Side-chain replacements in a minibinder against a DUF1572 family protein

The starting design was an 83-residue minibinder, two helices joined by a long loop, set against a DUF1572 family protein from a Rhodothermales bacterium (possibly one domain of it). All structures and binding outcomes here were computed, and none was measured.

Target: MPVPSVAADARILLLREIRTMQQEVQALPSDKLLWRCPSGITNSIGTLGLHLAGNLRHFVGKGVGGLDYTRDRTREFEARDLTRQEVVDELALAANDVEVALASVSADQLERPITVGNVETSTQRFLLHLSAHAALHVGQAGYLRRILTGEERSVGVTPLADLQD

Starting design: GREERRRALRRLLRALRVAIAHARRRLRRAIRRDINGEDDDDSDGGSTPEERAERRRERVEWELRLFLSLVASYRSTLARLAQ

Backbone model:
């Protein structure tokens, strides 16, 4: 059994986190709550969803997969006029792009250096970063949703069964 | 140019075939788990059998939507290549 590549592992983890973010958005009882920021919170659940989708489409879809995507980072953080379904749809596009971009990534691509801002790192290390970044935002969304709604139960975060390929 | 664009579309079709195969395997697994009553971890505990059954159905629907979306992307890419 060959050892899975970091790209295959990132694909599995990122799809899990995208699906969970969609669940967090869908579990809100209204579109109004999508944009609600209580004291101490600067990014609403809607913003977390849009940011996760745009981030992954930009760095994985375009950056690794060469897919045709133009990021609008300002929109990710400033939009307030989307419904829950529209945010879910943005995340579905990210799931599609992650599947395609990480379907077959060579060892040479994984070793290739990339520069993000002023930081240079390897593609494989950056994919691990993106997996952790996605989980962070899913965790933020889950706690925020439960604070806003009073719901005590999670949507089922980080299910281990998803690690089976 | 035109030939470079067509070459890129053919590469995309190959990636889509692999992605569709991955998505098909996940969908089949989700369906099997739904039929067999096999649940995800209950990290918070206390879910009811009805809640777990609904989560299994929601997982199947999610996997189906991703699979169909990739198939649609494949068909769209074929149409672009034919032009």
């Amino acid at each position: 059994m060959p050892v899975p590549s970091v790209a295959a592992d990132a694909r599995i983890l990122l799809l899990r986190e995208i699906r969970t973010m969609q669940q967090e958005v869908q579990a809100l009882p209204s579109d109004k709550l999508l944009w609600r920021c209580p004291s101490g919170i600067t990014n609403s659940i809607g913003t977390l969803g849009l940011h996760l989708a745009g981030n992954l489409r930009h760095f994985v879809g375009k950056g690794v997969g060469g897919l045709d995507y133009t990021r609008d980072r300002t929109r990710e953080f400033e939009a307030r006029d989307l419904t829950r379904q529209e945010v879910v749809d943005e995340l579905a596009l990210a799931a599609n792009d992650v599947e395609v971009a990480l379907a077959s990534v060579s060892a040479d691509q994984l070793e290739r250096p990339i520069t993000v801002g002023n930081v240079e790192t390897s593609t494989q290390r950056f994919l691990l970063h993106l997996s952790a970044h996605a989980a962070l935002h899913v965790g933020q969304a889950g706690y925020l949703r439960r604070i806003l709604t009073g719901e005590e139960r999670s949507v089922g975060v980080t299910p281990l069964a998803d690690l089976q390929d | 140019g035109r030939e470079e664009r067509r070459r890129a579309l053919r590469r995309l079709l190959r990636a889509l075939r692999v992605a569709i195969a991955h998505a098909r395997r996940r969908l089949r697994r989700a369906i099997r788990r739904d039929i067999n009553g096999e649940d995800d971890d209950d990290s918070d505990g206390g879910s009811t059998p009805e809640e777990r059954a609904e989560r299994r159905r929601e997982r199947v629907e999610w996997e189906l939507r991703l699979f169909l979306s990739l198939v649609a992307s494949y068909r769209s890419t074929l149409a672009r290549l034919a032009q």

On the binder's first helix, L16, V18 and A19 lay against the target's E99, V100 and A103, while H22, R26 and R29 met its R11, E99 and Q164, respectively. The loop ran along the target's C-terminal stretch, including R153, S154 and P159. The second helix extended from the target's R153 past L15, R19 and Q22 to A95, N96 and E99. Each variant was compared with the baseline, the best design up to that point.

Variant 1. R33->W replaced a first-helix arginine that only grazed the target's A161. The replacement was predicted to destabilize the complex. The tryptophan rested against A161, and the binder's D40 and E51 gained packing on the target's L160 and R153. These added contacts did not explain the loss.

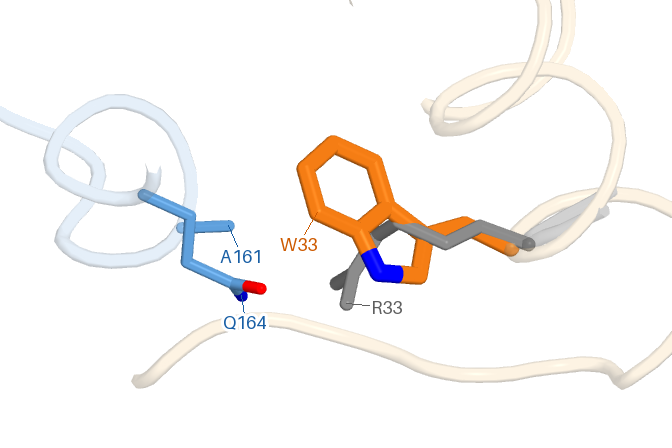
R33->W beside the target's A161 and Q164, with the old side chain gray, the new one orange and target residues blue. Throughout, dashed lines are the polar contacts of just the one model drawn; the text follows the consensus of the predictions, so the two can differ.

Variant 2. G46->R + E58->S changed a loop glycine whose backbone hydrogen-bonded to the target's R153 and a second-helix glutamate with no lasting target contact. This variant was expected to bind more tightly, and it became the baseline. R46 kept the backbone bond, S58 stayed clear of the target, and the binder's R29 gained a hydrogen bond to the backbone of the target's D165. A less flexible loop or reduced negative charge may have helped, but neither replacement was tested alone.

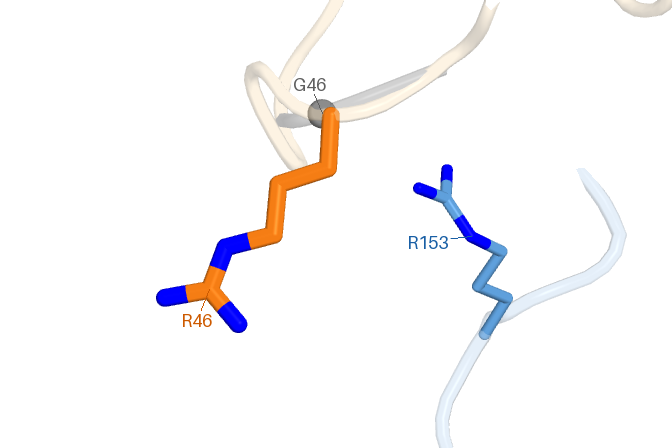
G46->R with the target's R153.

Variant 3. H22->V + R33->Q altered two first-helix residues: the histidine lay against the target's R11, and the arginine brushed its A161 and Q164. Given this pair, the binder was predicted to bind far worse. V22 met the target's E99 instead of R11, Q33 remained peripheral, and the binder's R26 lost its salt bridge to E99, although D40 and W62 gained some packing. Disruption around R11 and E99 was a plausible cause, though a contribution from Q33 could not be excluded.

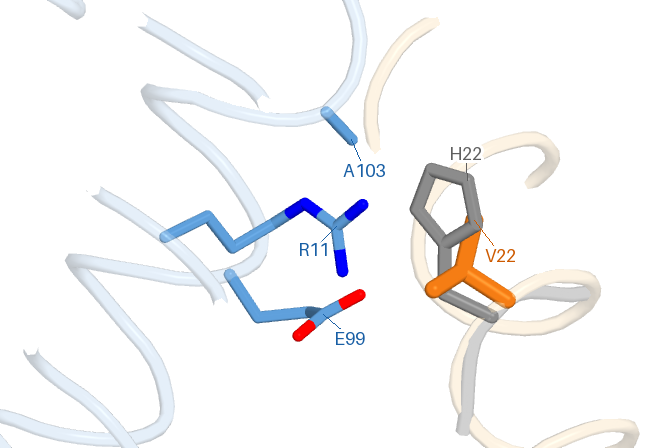
H22->V with the target's R11, E99 and A103.

Variant 4. R46->E + E51->D changed two partners of the target's R153, one bonded through its loop backbone and the other through a salt bridge from the second helix. Binding was expected to decrease sharply. The variant could not be placed reliably on the target, so its contacts were unknown. Aspartate may have been too short for the bridge, and E46 may have been unwelcome near the target's E152.

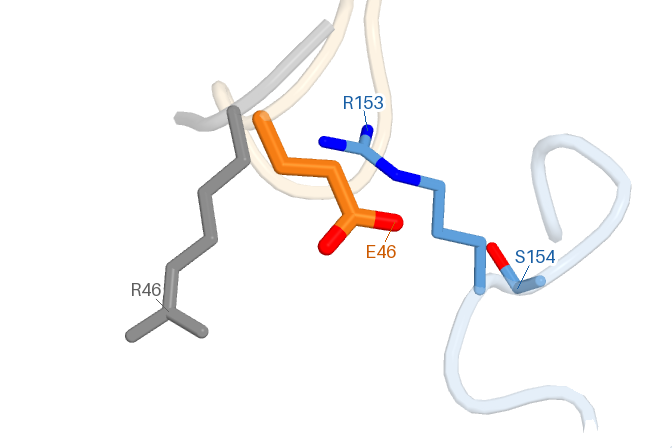
R46->E near the target's R153 and S154, with the variant laid onto the earlier design's pose.

Variant 5. D41->E + R55->E replaced a loop aspartate that skimmed the target's L160 and a second-helix arginine that hydrogen-bonded to the backbone of its S154. Predicted affinity went down. E41 still only skimmed L160, while E55 formed a salt bridge with the target's R19 and a hydrogen bond with Q23. These apparently did not compensate for leaving S154, although two replacements were involved.

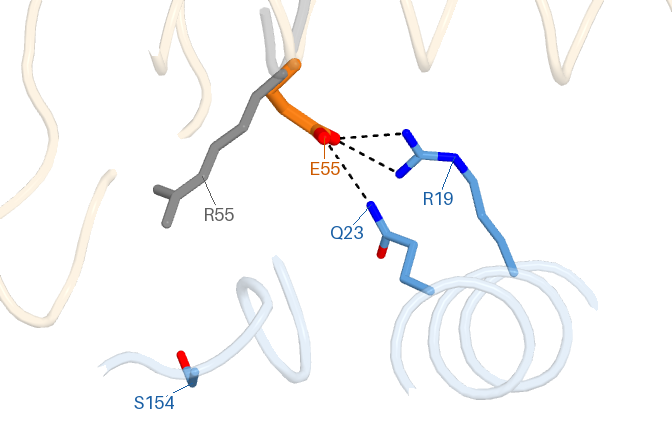
R55->E with the target's R19, Q23 and S154.

Variant 6. S43->K + S47->A changed two loop serines, the first without a persistent target contact and the second just reaching the target's R153. The pair boosted modelled binding and was carried into the baseline. K43 lightly touched the target's V157 and T158, and A47 made no stable contact. Such faint contacts did not account for the gain, though lysine might have offset some charge in the aspartate-rich loop.

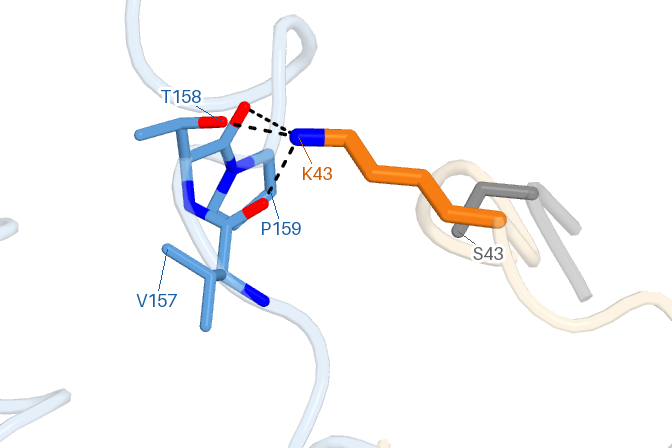
S43->K with the target's V157, T158 and P159.

Variant 7. D44->Y + L66->F replaced a loop aspartate hydrogen-bonded to the side chain and backbone of the target's S154 and a second-helix leucine seated on its A95 and E99. The pair was predicted to destabilize the complex severely. The binder adopted another pose, with Y44 disengaged and F66 against the target's R75 and E90. Either the loss of a short polar anchor or the bulk of a ring at position 66 could have displaced it.

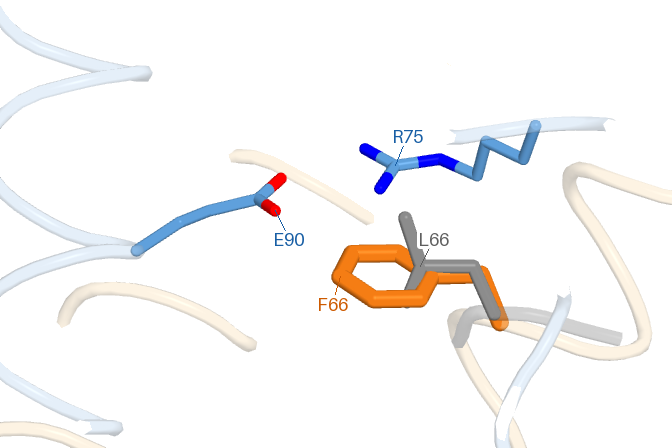
L66->F with the target's R75 and E90, with the old binder laid onto the new pose.

Variant 8. A19->R + K43->R changed a first-helix alanine tucked against the target's E99 and V100 and the loop lysine near its V157 and T158. This variant was expected to bind much less tightly. The binder's R19 lay against the target's A103 and R11, bringing like charges together, and its L16, V18 and H22 lost their packing. New hydrogen bonds, from R43 to the target's T158 and from R26 to the backbone of D162 and Q164, did not rescue it. A long, charged residue had probably disturbed a site suited to a small one.

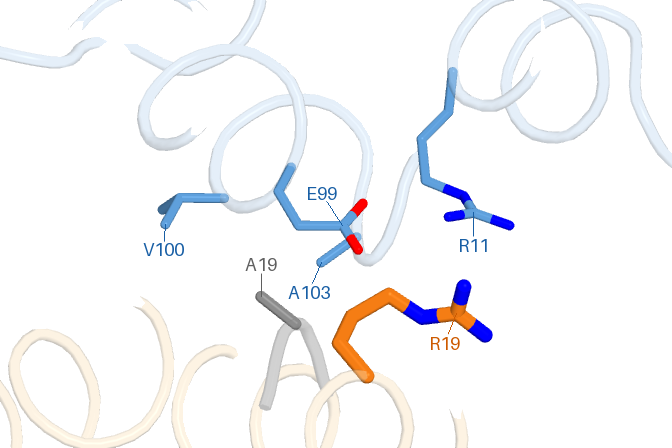
A19->R with the target's R11, E99, V100 and A103.

Variant 9. R55->Q + W62->E altered two second-helix residues. In this baseline the arginine only brushed the target's R19 and S154, whereas the tryptophan covered its L15 and R19 and hydrogen-bonded to Q22. With both replaced, the binder was predicted to bind far worse. It docked differently, leaving Q55 out of contact and E62 near the like-charged D72 of the target. Loss of the broad indole surface seemed the likelier cause, but was not isolated.

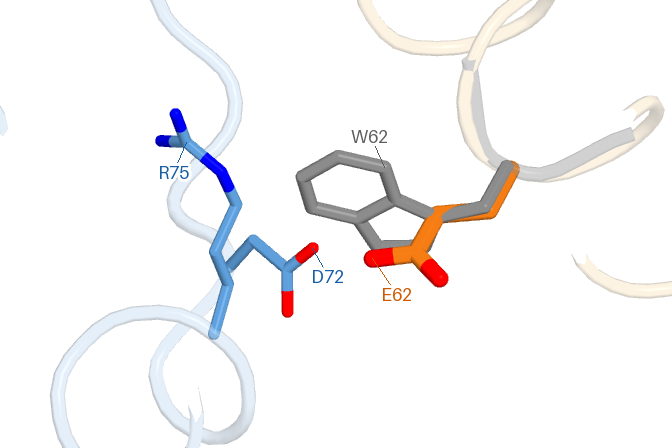
W62->E with the target's D72 and R75, with the old binder laid onto the new pose.

Variant 10. R33->Y + R55->S replaced two arginines in marginal contact, the first with the target's A161 and the second with its R19 and S154. Binding was expected to decrease. Y33 hydrogen-bonded to the target's Q164, and S55 only grazed R19. The contacts offered no clear explanation, although removing two positive charges near the target's acidic tail may have mattered.

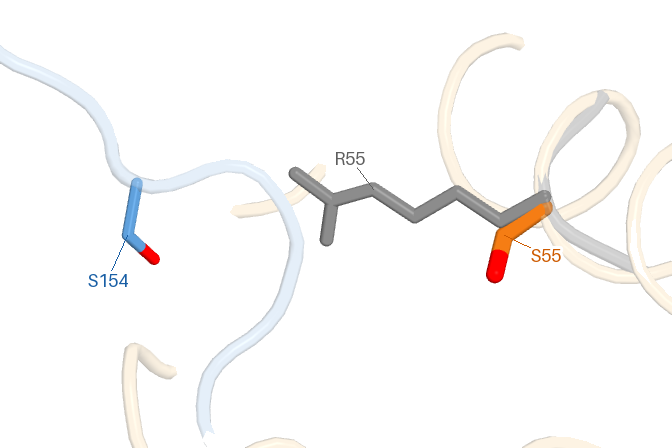
R55->S with the target's S154.

Variant 11. K43->W + W62->M changed the loop lysine bordering the target's V157 and T158 and the tryptophan lying across its L15, R19 and Q22. Predicted affinity fell steeply. No dependable pose emerged. Methionine is nonpolar but lacks the flat ring and hydrogen-bond donor of tryptophan, so the result fitted a need for W62, with the caveat that W43 could also have interfered.

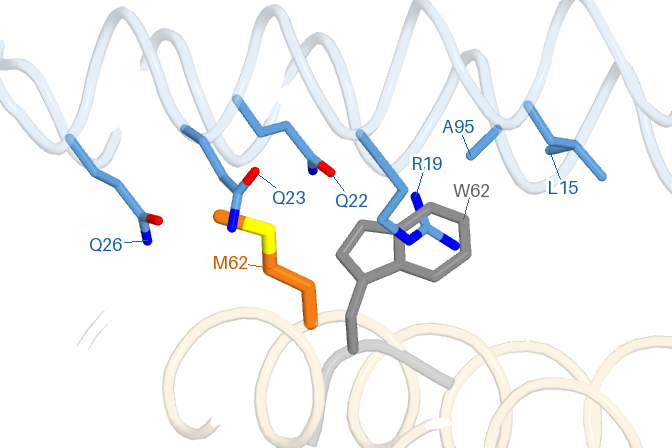
W62->M with the target's L15, R19, Q22, Q23, Q26 and A95.

Variant 12. R55->E, on its own, reversed the charge of the second-helix arginine lightly touching the target's R19 and S154. The replacement reduced modelled binding. E55 again formed a salt bridge with R19 and a hydrogen bond with Q23, so this replacement was enough to cause a loss despite attractive new contacts. Since variants carrying glutamine or serine here also fared worse, arginine's reach toward S154 or its charge may have been useful.

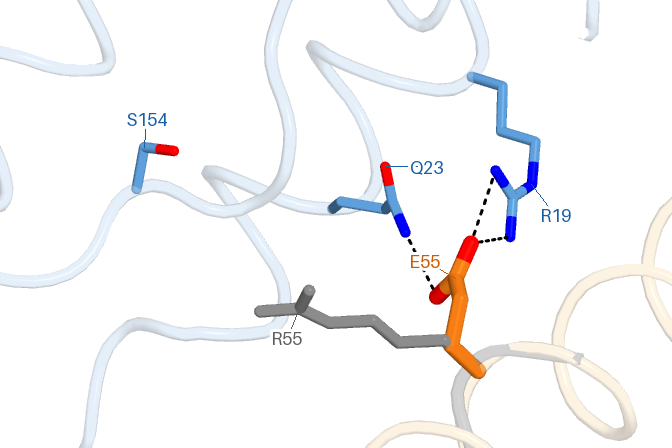
R55->E with the target's R19, Q23 and S154.

Variant 13. S73->R replaced a second-helix serine that, in this baseline, scarcely reached the target's N96. It was predicted to stabilize the complex, and the variant became the baseline. R73 hydrogen-bonded to N96 and formed a salt bridge with the target's D97, while the binder's L66 traded contact with E99 for N96. The longer, positive side chain probably helped by reaching an acid that serine had not engaged.

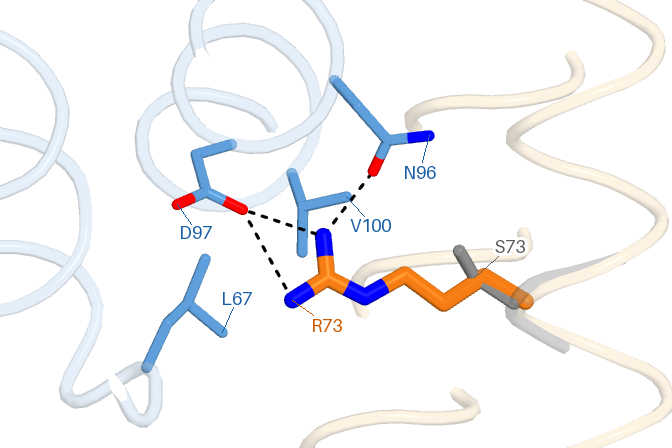
S73->R with the target's L67, N96, D97 and V100.

Variant 14. V18->T + A23->F changed a first-helix valine resting on the target's A103 and an alanine at the edge of its E99. This variant was expected to bind much less tightly. The binder took a different position, with T18 off the target and F23 against its D89 and L93. Added polarity at a nonpolar contact, or a ring too large for the space near E99, could have been responsible.

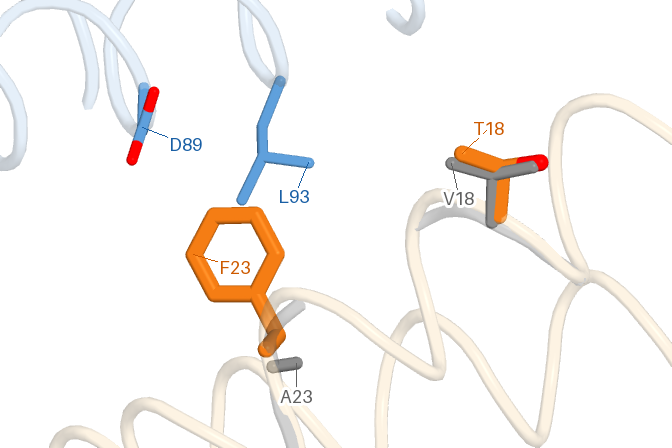
V18->T + A23->F with the target's D89 and L93, with the old binder laid onto the new pose.

Variant 15. A19->L + R26->Y replaced the first-helix alanine against the target's E99 and V100 and the arginine that bridged to E99 while lying near R11. With this pair, the binder was predicted to bind far worse. The pose shifted, neither new residue held a contact, and the binder's L16, H22 and R29 lost their packing, while its R25 took over the E99 bridge. Crowding at position 19 would also fit variant 8, although the removal of R26 may have contributed.

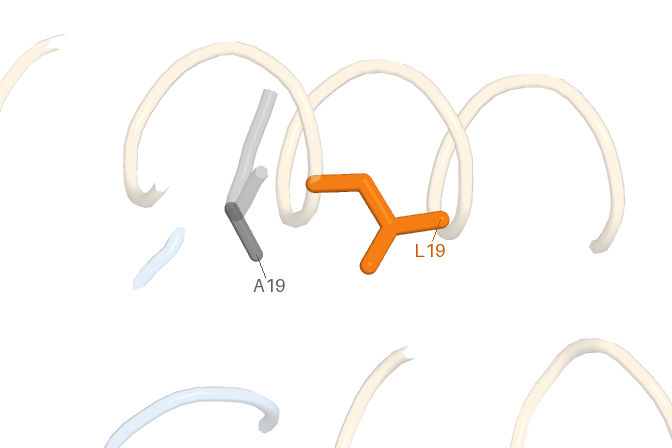
A19->L, with the old binder laid onto the new pose and no target residue close enough to be drawn.

The best design was variant 13, which carried S43->K + G46->R + S47->A + E58->S + S73->R. It was predicted to bind far better than the starting design, with a confidently modelled interface in which R46 also formed a salt bridge with the target's E152.

Final design: GREERRRALRRLLRALRVAIAHARRRLRRAIRRDINGEDDDDKDGRATPEERAERRRSRVEWELRLFLSLVARYRSTLARLAQ

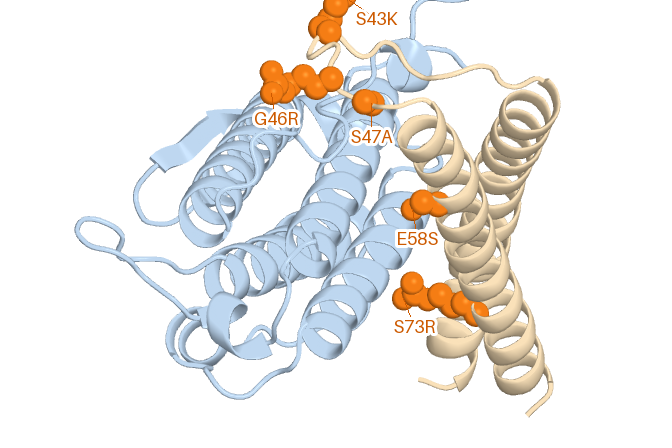
The whole final complex, with the target pale blue, the binder pale orange and side chains that differ from the start as orange spheres.

For this target, the predictions favored compact nonpolar binder residues (L16, V18 and especially the small A19) against the target's E99, V100 and A103, with H22 beside its R11. On the second helix, they favored tryptophan at 62 over the target's L15, R19 and Q22, and leucine at 66 near A95 and N96. Preferred polar partners were R26 for the target's E99, R73 for N96 and D97, R46 for E152, E51 for R153, and D44 and R55 for S154. Most of these preferences were inferred from paired replacements; only those for arginine at 33, 55 and 73 had support from single ones. The predictions argued against enlarging positions 19, 23 or 66, removing the ring at 62, or giving up R33 or R55 merely to gain a local contact.